The target is a Clan AA aspartic protease from the TACK group.

Target sequence: MGVRVRVSIRYKENNITTVALVNSGYESEIPEIHLPLALARRLGLPLERLRAERYRVVGSETTTYVLGYVEVKVITEDRESEWVRARAVSVPGEPEVLLGDAIIEELGIDVVKPRSGLWRFIDEEKLRRSEEAEYWVE

Starting binder sequence: SDEELERIERAFVREARQYGRDDEEALEVARRLYKRFGGNADYLLFIFAEAVSSPFEESIEDRLYRLLRRQ

A model of the two together, with the target as the first chain:
């Protein structure tokens, strides 16, 4: 459940288009995007150089893996956002691309009705429907 | 190095416990992965965590080698 948008993700000469979940509960200080392992490999991110970051969430320890930086833009039938530079991270076992709140703002995404799947570009009145989820499992 | 291996062993055991896995199993896997692939401990931990976080029927070790060889 939630709003999903089509994005292009670029790393060096590699460009992949997929669907990303707009996750406003994903707080970050800077633009950040979660990439599944399979996607990160296909983009050619240097996984052998990744760094683990550990943090505690409600009595348990969670590890997030910092992969580097990518560029992201939103794509629709009639409009694309500008490219936004984002920190790429991965959480093991998460098969969707997730957008953190900072990159959601920089991409100009305004979630209008999260349960109904309606969103808009912040500078437009036109409502757009959520895309179907895409999963990266291998 | 022995110090790098010990760090990896501790990280693997810690991760394995989160998924109800045996300490000795995690230690053996850590040692074999380090011996065979070496390199970045955080990367090996990431691949291990990816493998143990899924309820696939495939053995954890087979999945680990497949994930590492796709590099």
């Amino acid at each position: 459940m939630g709003v999903r948008v089509r994005v292009s993700i670029r790393y060096k000469e590699n460009n992949i288009t997929t669907v990303a979940l707009v996750n406003s509960g994903y707080e970050s200080e800077i633009p950040e995007i979660h990439l599944p392992l399979a996607l990160a490999r296909r983009l050619g991110l240097p996984l052998e150089r990744l760094r683990a970051e550990r943090y505690r969430v409600v009595g348990s320890e969670t590890t997030t893996y910092v992969l580097g930086y990518v560029e992201v833009k939103v794509i629709t039938e009639d409009r694309e956002s500008e490219w936004v530079r984002a920190r790429a991270v991965s959480v093991p076992g998460e098969p969707e691309v997730l957008l953190g709140d900072a990159i959601i703002e920089e991409l100009g995404i305004d979630v209008v009705k999260p349960r109904s799947g309606l969103w808009r570009f912040i500078d437009e009145e036109k409502l757009r429907r959520s895309e179907e989820a895409e999963y990266w499992v291998e | 190095s022995d110090e790098e291996l010990e760090r990896i062993e501790r990280a693997f055991v810690r991760e394995a416990r989160q998924y109800g896995r045996d300490d000795e199993e995690a230690l053996e896997v850590a040692r074999r992965l380090y011996k065979r692939f070496g390199g970045n401990a955080d990367y090996l931990l990431f691949i291990f965590a990816e493998a143990v976080s899924s309820p696939f029927e495939e053995s954890i070790e087979d999945r680990l080698y497949r994930l590492l060889r796709r590099q």

Every structure and every change in binding described here comes from computation, and none has been checked by experiment.

## Mutant 1: helix 3 and the tail

With L45I+R70L+Q71N, the binder is predicted to grip the target better. In helix 3, L45 grazes the target's R54 and Y65, while isoleucine grazes only Y65. The tail edits give up light contacts with the target's R41 and E138, and the binder's R69 now lies against R41, despite their like charges. The binder's R66 loses its salt bridge to E138, and its E50 leaves the target's P92. These contacts don't readily explain the gain, but this becomes our working design.

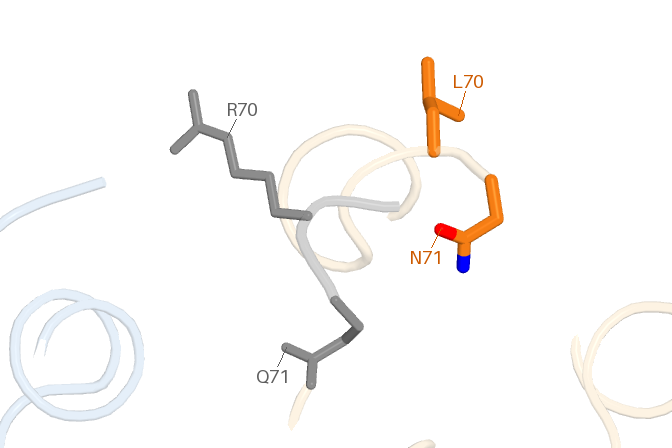
R70L+Q71N, with the old binder laid onto the new pose, old side chains in gray and new ones in orange; target residues, blue in these close-ups, are too distant to appear. These views use one predicted model apiece and draw its polar contacts as dashes; only those that persist from model to model count as bonds in the text.

## Mutant 2: helix 4

The binder with R66N+L67M is predicted to underperform the working design. Before the edits, R66 brushes the target's E138, while L67 rests against E138 and hydrogen-bonds through its backbone to the target's R41. The mutant cannot be placed reliably. Methionine keeps the same backbone, so the cost may lie in side-chain fit or the lost positive charge.

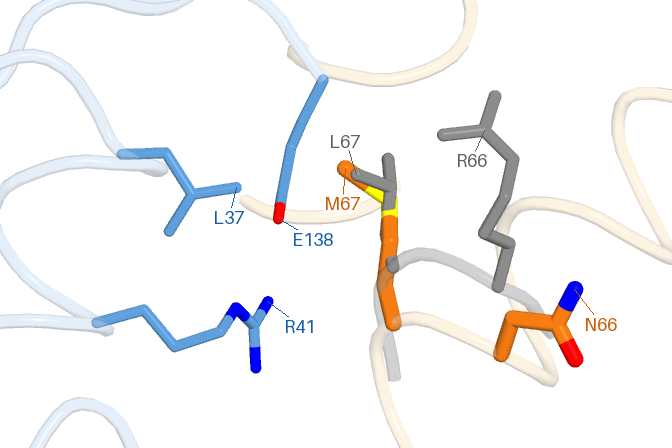
L67M+R66N beside the target's L37, R41 and E138.

## Mutant 3: helices 3 and 4

For D42P+R63L+L68N, predicted binding is far lower, and the pose becomes uncertain. In helix 4, R63 only skims the target's E138, and L68 has no lasting contact. D42, early in helix 3, sits against the target's L50, R51 and A52 and hydrogen-bonds to the A52 backbone. Proline has no polar side chain for such a bond, making it the likeliest cause.

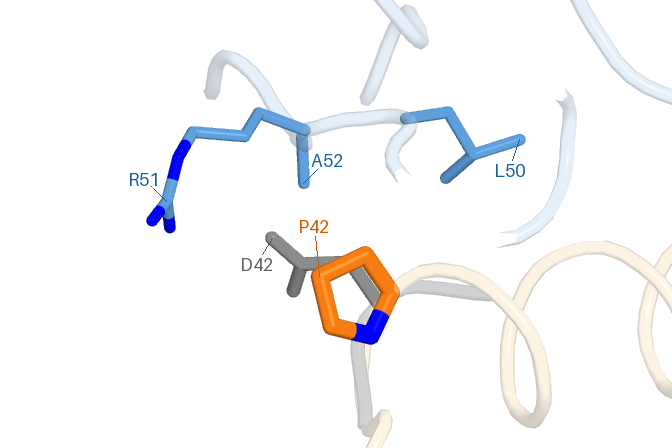
D42P, laid onto the earlier pose, with the target's L50, R51 and A52.

## Mutant 4: an aromatic ring and outlying sites

If we introduce E15D+E28R+Y43F+F56T, binding is expected to weaken. Of these positions, only Y43 in helix 3 steadily touches the target, lying against its L47, E48 and L50. Phenylalanine keeps the ring and drops the hydroxyl. With no dependable pose for the mutant, we can't tell which edit matters.

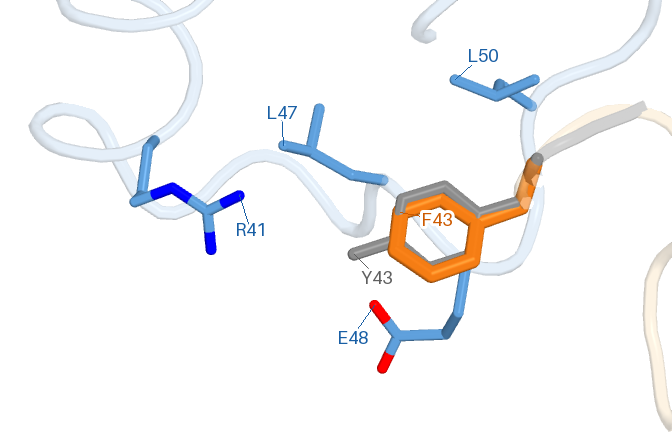
Y43F among the target's R41, L47, E48 and L50.

## Mutant 5: helices 2 and 3

With E24A+Y43F, the modelled grip is worse, and again the binder's placement is unclear. E24, in helix 2, makes no regular contact with the target. Suspicion therefore falls on the edit shared with the previous mutant, Y43F, although it isn't tested alone.

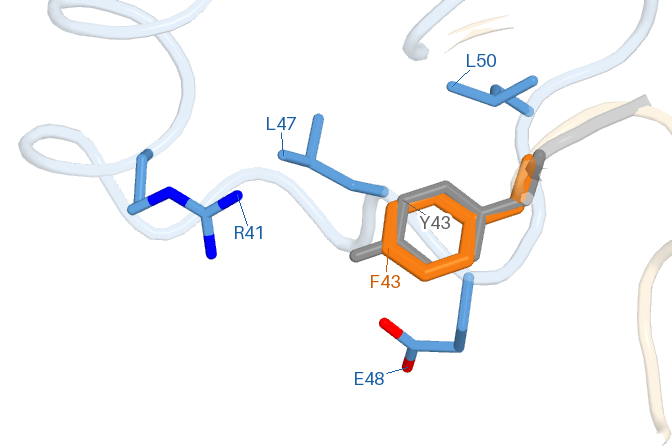
Y43F with the target's R41, L47, E48 and L50 around it.

## Mutant 6: charge on helix 1

The binder with R14E+F56T+I60L is predicted to outbind the working design. R14 sits near the target's R54, positive beside positive. Glutamate removes that pairing without forming a steady contact of its own. Positions 56, in a loop, and 60, in helix 4, stay clear of the target. Relief of repulsion is a plausible reason, and we carry all three edits forward.

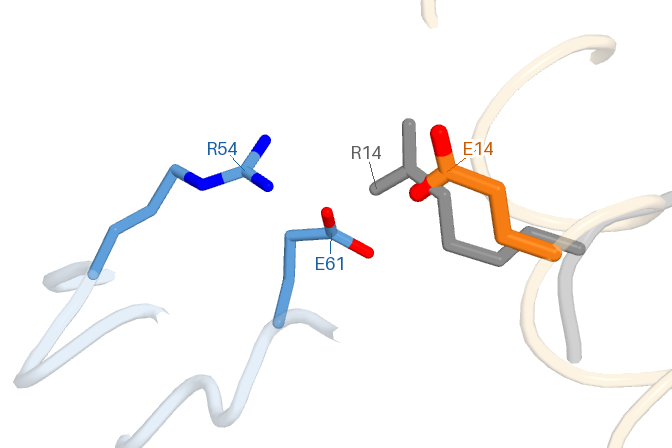
R14E near the target's R54 and E61.

## Mutant 7: acids on helix 3, and the tail

For D42G+E50I+R69I, computed binding is much lower, with no trustworthy pose. Glycine removes the side chain that meets the target's R51 and A52. The binder's E50 leans on the target's L37 and hydrogen-bonds to its G93 backbone, which an isoleucine side chain cannot do. R69I also replaces the residue lying against the target's R41. Losing polar anchors at both ends of helix 3 probably matters.

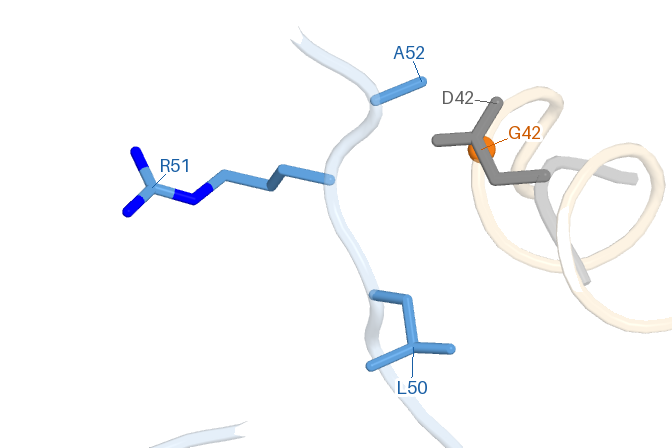
D42G beside the target's L50, R51 and A52.

## Mutant 8: smaller side chains

If A11G+L33A+Y43F+Y65F goes in, we expect weaker binding. The binder's positions 11, 33 and 65 lack stable target contacts before and after, and F43 keeps tyrosine's partners, the target's L47, E48 and L50. Salt bridges even appear, from the binder's E14 and R63 to the target's R54 and E138, respectively. The contacts don't account for the loss.

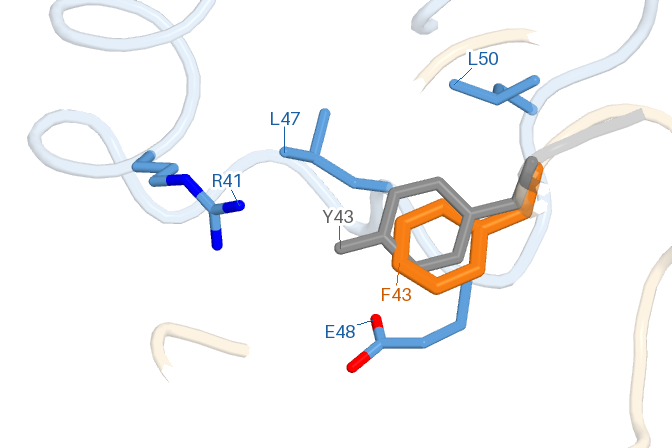
Y43F against the target's R41, L47, E48 and L50.

## Mutant 9: the approach to helix 3

With N40E+I45L+R66I, the predicted grip is far worse, and the complex is poorly defined. N40, in the loop before helix 3, nestles against the target's E48 and hydrogen-bonds to the backbone of its E48 and L50. Glutamate is longer, lacks asparagine's side-chain donor and brings negative charge toward E48. That seems more serious than altering the glancing contacts of I45 and R66.

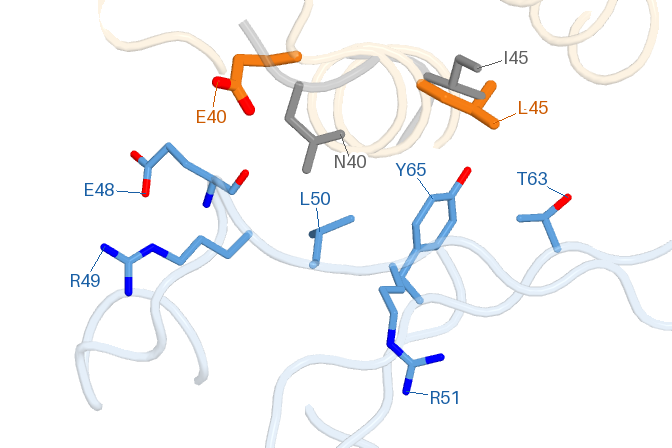
N40E+I45L with the target's E48, R49, L50, R51, T63 and Y65.

## Mutant 10: helices 1, 2 and 3

The binder with I8V+E15K+L33A+A41P is predicted to bind better than the working design. None of these positions holds a contact with the target, before or after, and the binder's D42 stops leaning on the target's L50, so the contacts offer no explanation. Proline often suits the first turn of a helix, and P41 might steady the start of helix 3. We keep all four edits.

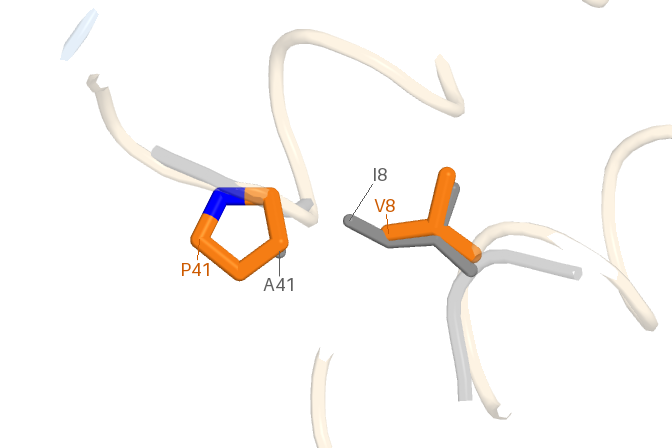
I8V+A41P, with no target residue near enough to draw.

## Mutant 11: helix 2

For V29L+F37Y, predicted binding is higher. Position 29 stays off the interface. The binder's F37 has no persistent contact either, but tyrosine adds a hydroxyl and forms a hydrogen bond with the target's E48. An acidic residue is a natural partner for that donor, so the bond probably contributes, though V29L may help too. Both edits join the working design.

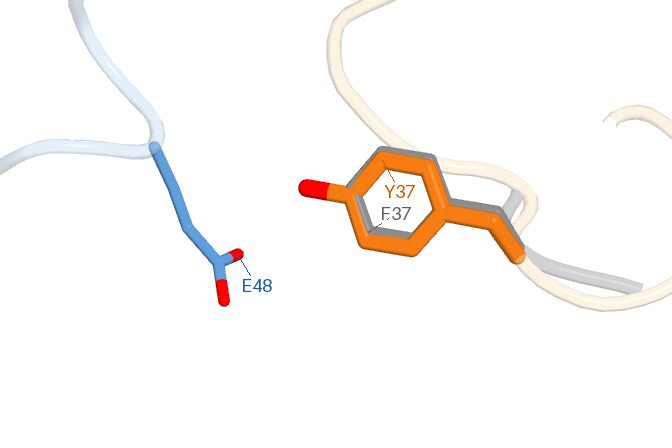
F37Y beside the target's E48.

## Mutant 12: helices 2 and 3, and the tail

If we make Y37F+E50D+R69Y, binding is expected to weaken sharply. Phenylalanine gives up the hydrogen bond to the target's E48. Y69 leaves the target's R41, and the binder's L70 packs there instead. D50, though shorter, keeps glutamate's contacts with the target's L37, P92 and G93. The lost bond may explain part of the drop, but we can't separate the edits.

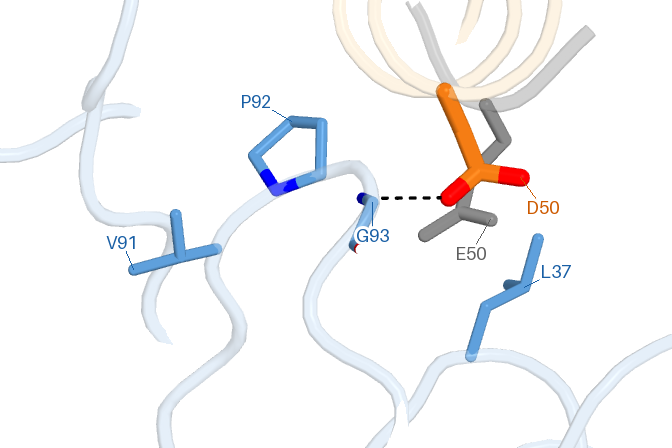
E50D with the target's L37, V91, P92 and G93.

## Mutant 13: the first three helices

With Q18L+R36E+Y43F, the binder is predicted to hold the target less well. Positions 18 and 36 don't engage the target in either form. F43 still meets the target's L47, E48 and L50, while the binder's E50 slips off the target's P92. Y43F keeps accompanying losses, yet the contacts reveal no specific job for the hydroxyl.

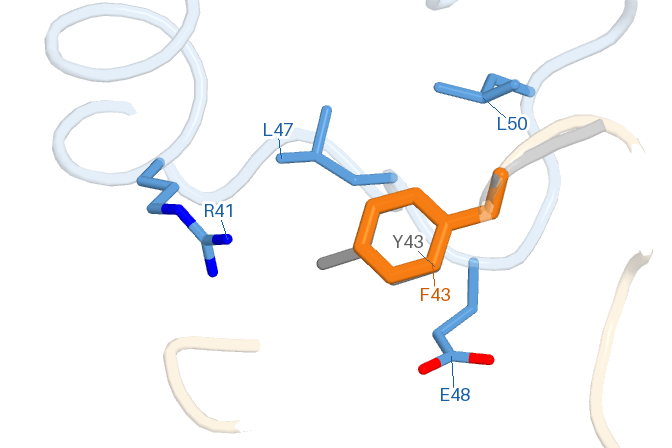
Y43F next to the target's R41, L47, E48 and L50.

## Mutant 14: along the binding face

The binder with Y37K+D42F+I47M+E50W falls far below the working design in predicted binding, and has no credible pose. The edits replace Y37, bonded to the target's E48, and I47, resting on the target's L37. They also put bulky rings where D42 and E50 bond to the target's backbone. Crowding and lost hydrogen bonds are both reasonable suspects.

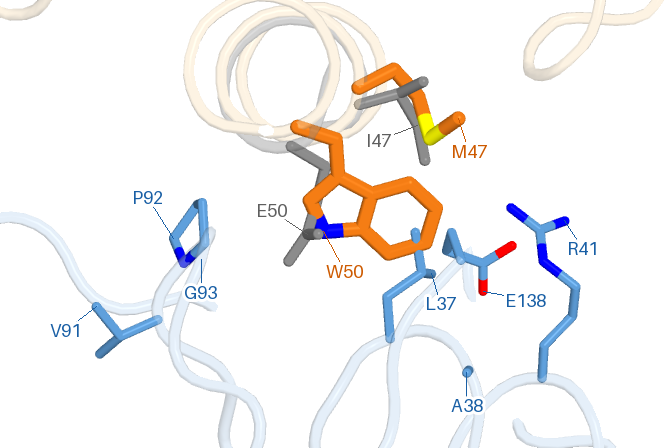
E50W+I47M, laid onto the earlier pose, with the target's L37, A38, R41, V91, P92, G93 and E138.

## Mutant 15: around the interface

For E24A+I45T+Y65F, computed binding is lower. The binder's positions 24 and 65 remain out of steady contact, and T45 grazes the target's Y65 just as isoleucine does. Threonine is more polar and might support the binder's own packing less well, but the contacts leave this result unexplained.

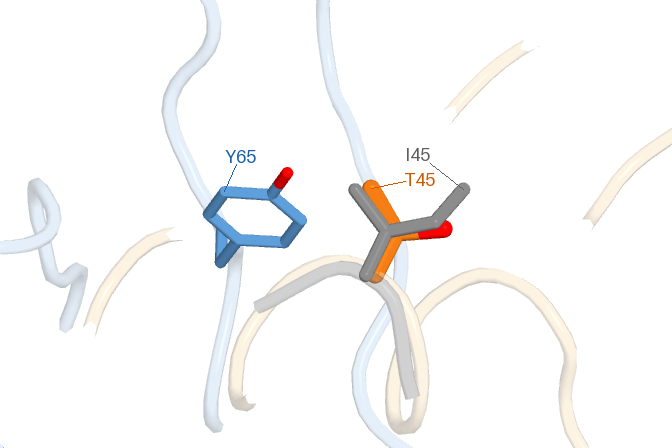
I45T beside the target's Y65.

## Mutant 16: the middle of helix 3

If D42E+Y43F+F46H is introduced, predicted binding drops steeply. F46 lies among the target's L37, L50, Y65, S90 and P92, a largely hydrophobic patch. Histidine gains a hydrogen bond to S90 but loses L37 and L50. The longer E42 loses the bond to the target's A52 backbone, F43 trades the target's L50 for its Y65, and the binder's Y37 lets go of E48. The new bond apparently cannot make up for all this.

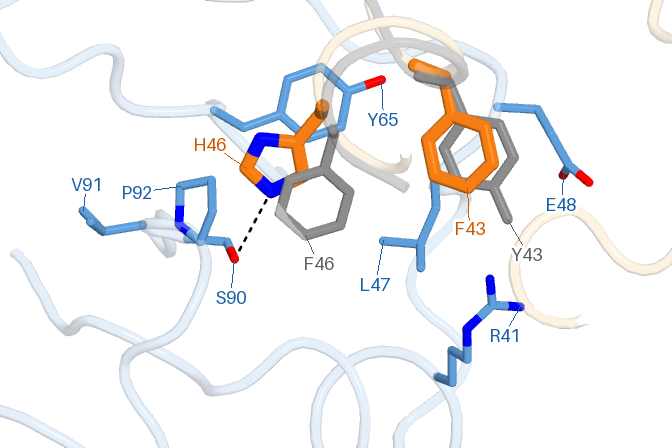
F46H+Y43F with the target's R41, L47, E48, Y65, S90, V91 and P92.

## Mutant 17: ring and charges

With F46L+E50Q+R66F, the modelled grip is much worse, and no pose is convincing. Leucine is hydrophobic, but may be too small to fill the patch under F46. Glutamine removes the charge that E50 presents to the target's G93 backbone, and R66F replaces a light contact with the target's E138. Even conservative edits on this face appear costly, at least together.

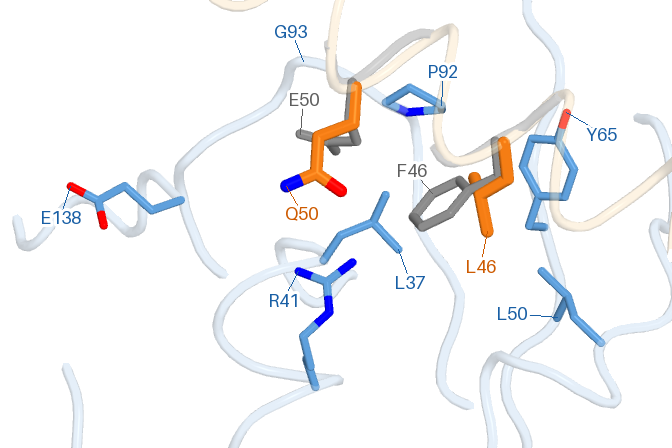
F46L+E50Q with the target's L37, R41, L50, Y65, P92, G93 and E138.

## Mutant 18: polar and nonpolar exchanges

The binder with N40L+L67E is predicted to underperform the working design badly, and its position is unresolved. Leucine has no side-chain amide to reproduce N40's bonds to the backbone of the target's E48 and L50. L67E puts an acid where leucine meets the target's acidic E138. Either mismatch could be responsible.

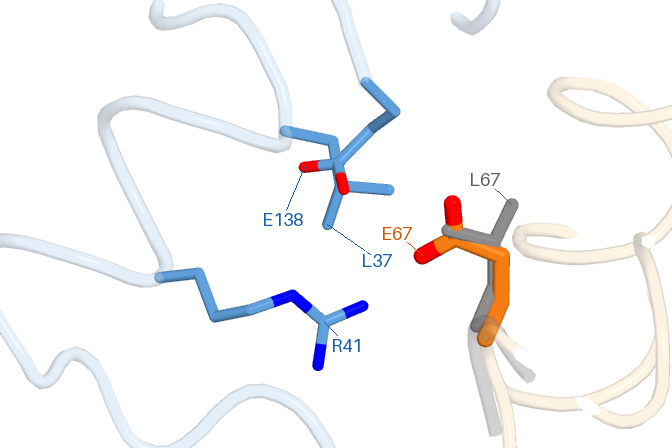
L67E, laid onto the earlier pose, with the target's L37, R41 and E138.

## Mutant 19: positions 43 and 50

For Y43N+E50K, predicted binding is far lower, again without a reliable pose. Asparagine removes the ring covering the target's L47, E48 and L50. Lysine replaces a hydrogen-bond acceptor with a positively charged donor beside the target's G93 backbone. Both packing and polar pairing likely suffer.

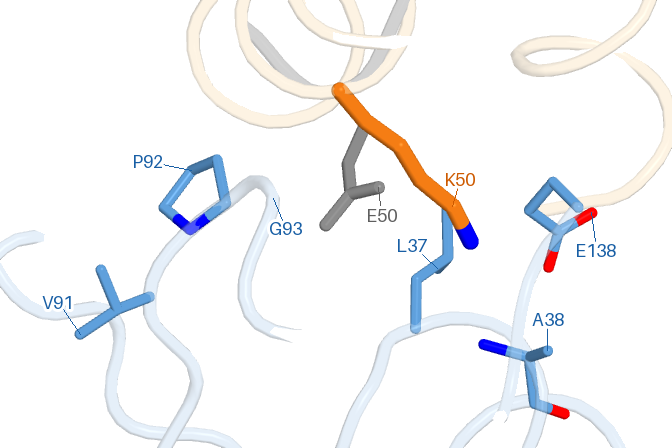
E50K, laid onto the earlier pose, with the target's L37, A38, V91, P92, G93 and E138.

## What this target asks of a binder

The best design overall is mutant 11, which also carries the edits of mutants 1, 6 and 10. It is predicted to bind far better than the starting binder, with a confidently modelled interface.

Final binder sequence: SDEELERVERAFVEKARQYGRDDEEALELARRAYKRYGGNPDYLIFIFAEAVSSPTEESLEDRLYRLLRLN

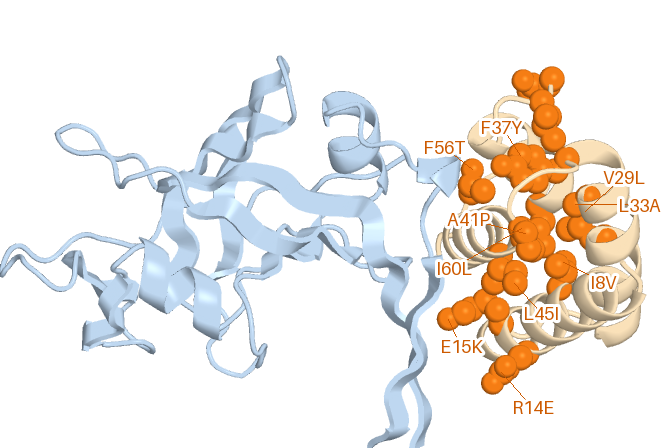
The whole final complex, with the target pale blue, the binder pale orange and side chains that differ from the start as orange spheres.

The predictions favor an interface built on helix 3 and the loop before it, though edits always come in groups, so each position's role is an inference. They favor phenylalanine at 46 on the patch around the target's L37, L50, Y65 and P92, and tyrosine at 43 against its L47, E48 and L50. Nearby, nonpolar I47 and A49 cover the target's L37 and P92, respectively.

Around this packing, they favor polar side chains that fit the target's backbone: N40 for its E48 and L50, D42 for its A52, and E50 for its G93. At the edges, they favor tyrosine at 37 bonding to the target's E48, leucine at 67 beside its R41 and E138, and keeping R69 against R41 despite the like charge. Glutamate at 14 appears preferable to arginine near the target's R54.

They argue against shrinking the ring at 46 or making it polar, replacing Y43 even with phenylalanine, changing the length or chemistry of N40, D42 or E50, and placing an acid against the target's E48 or E138. The predicted gains all come with those central residues left intact and the edits made around them.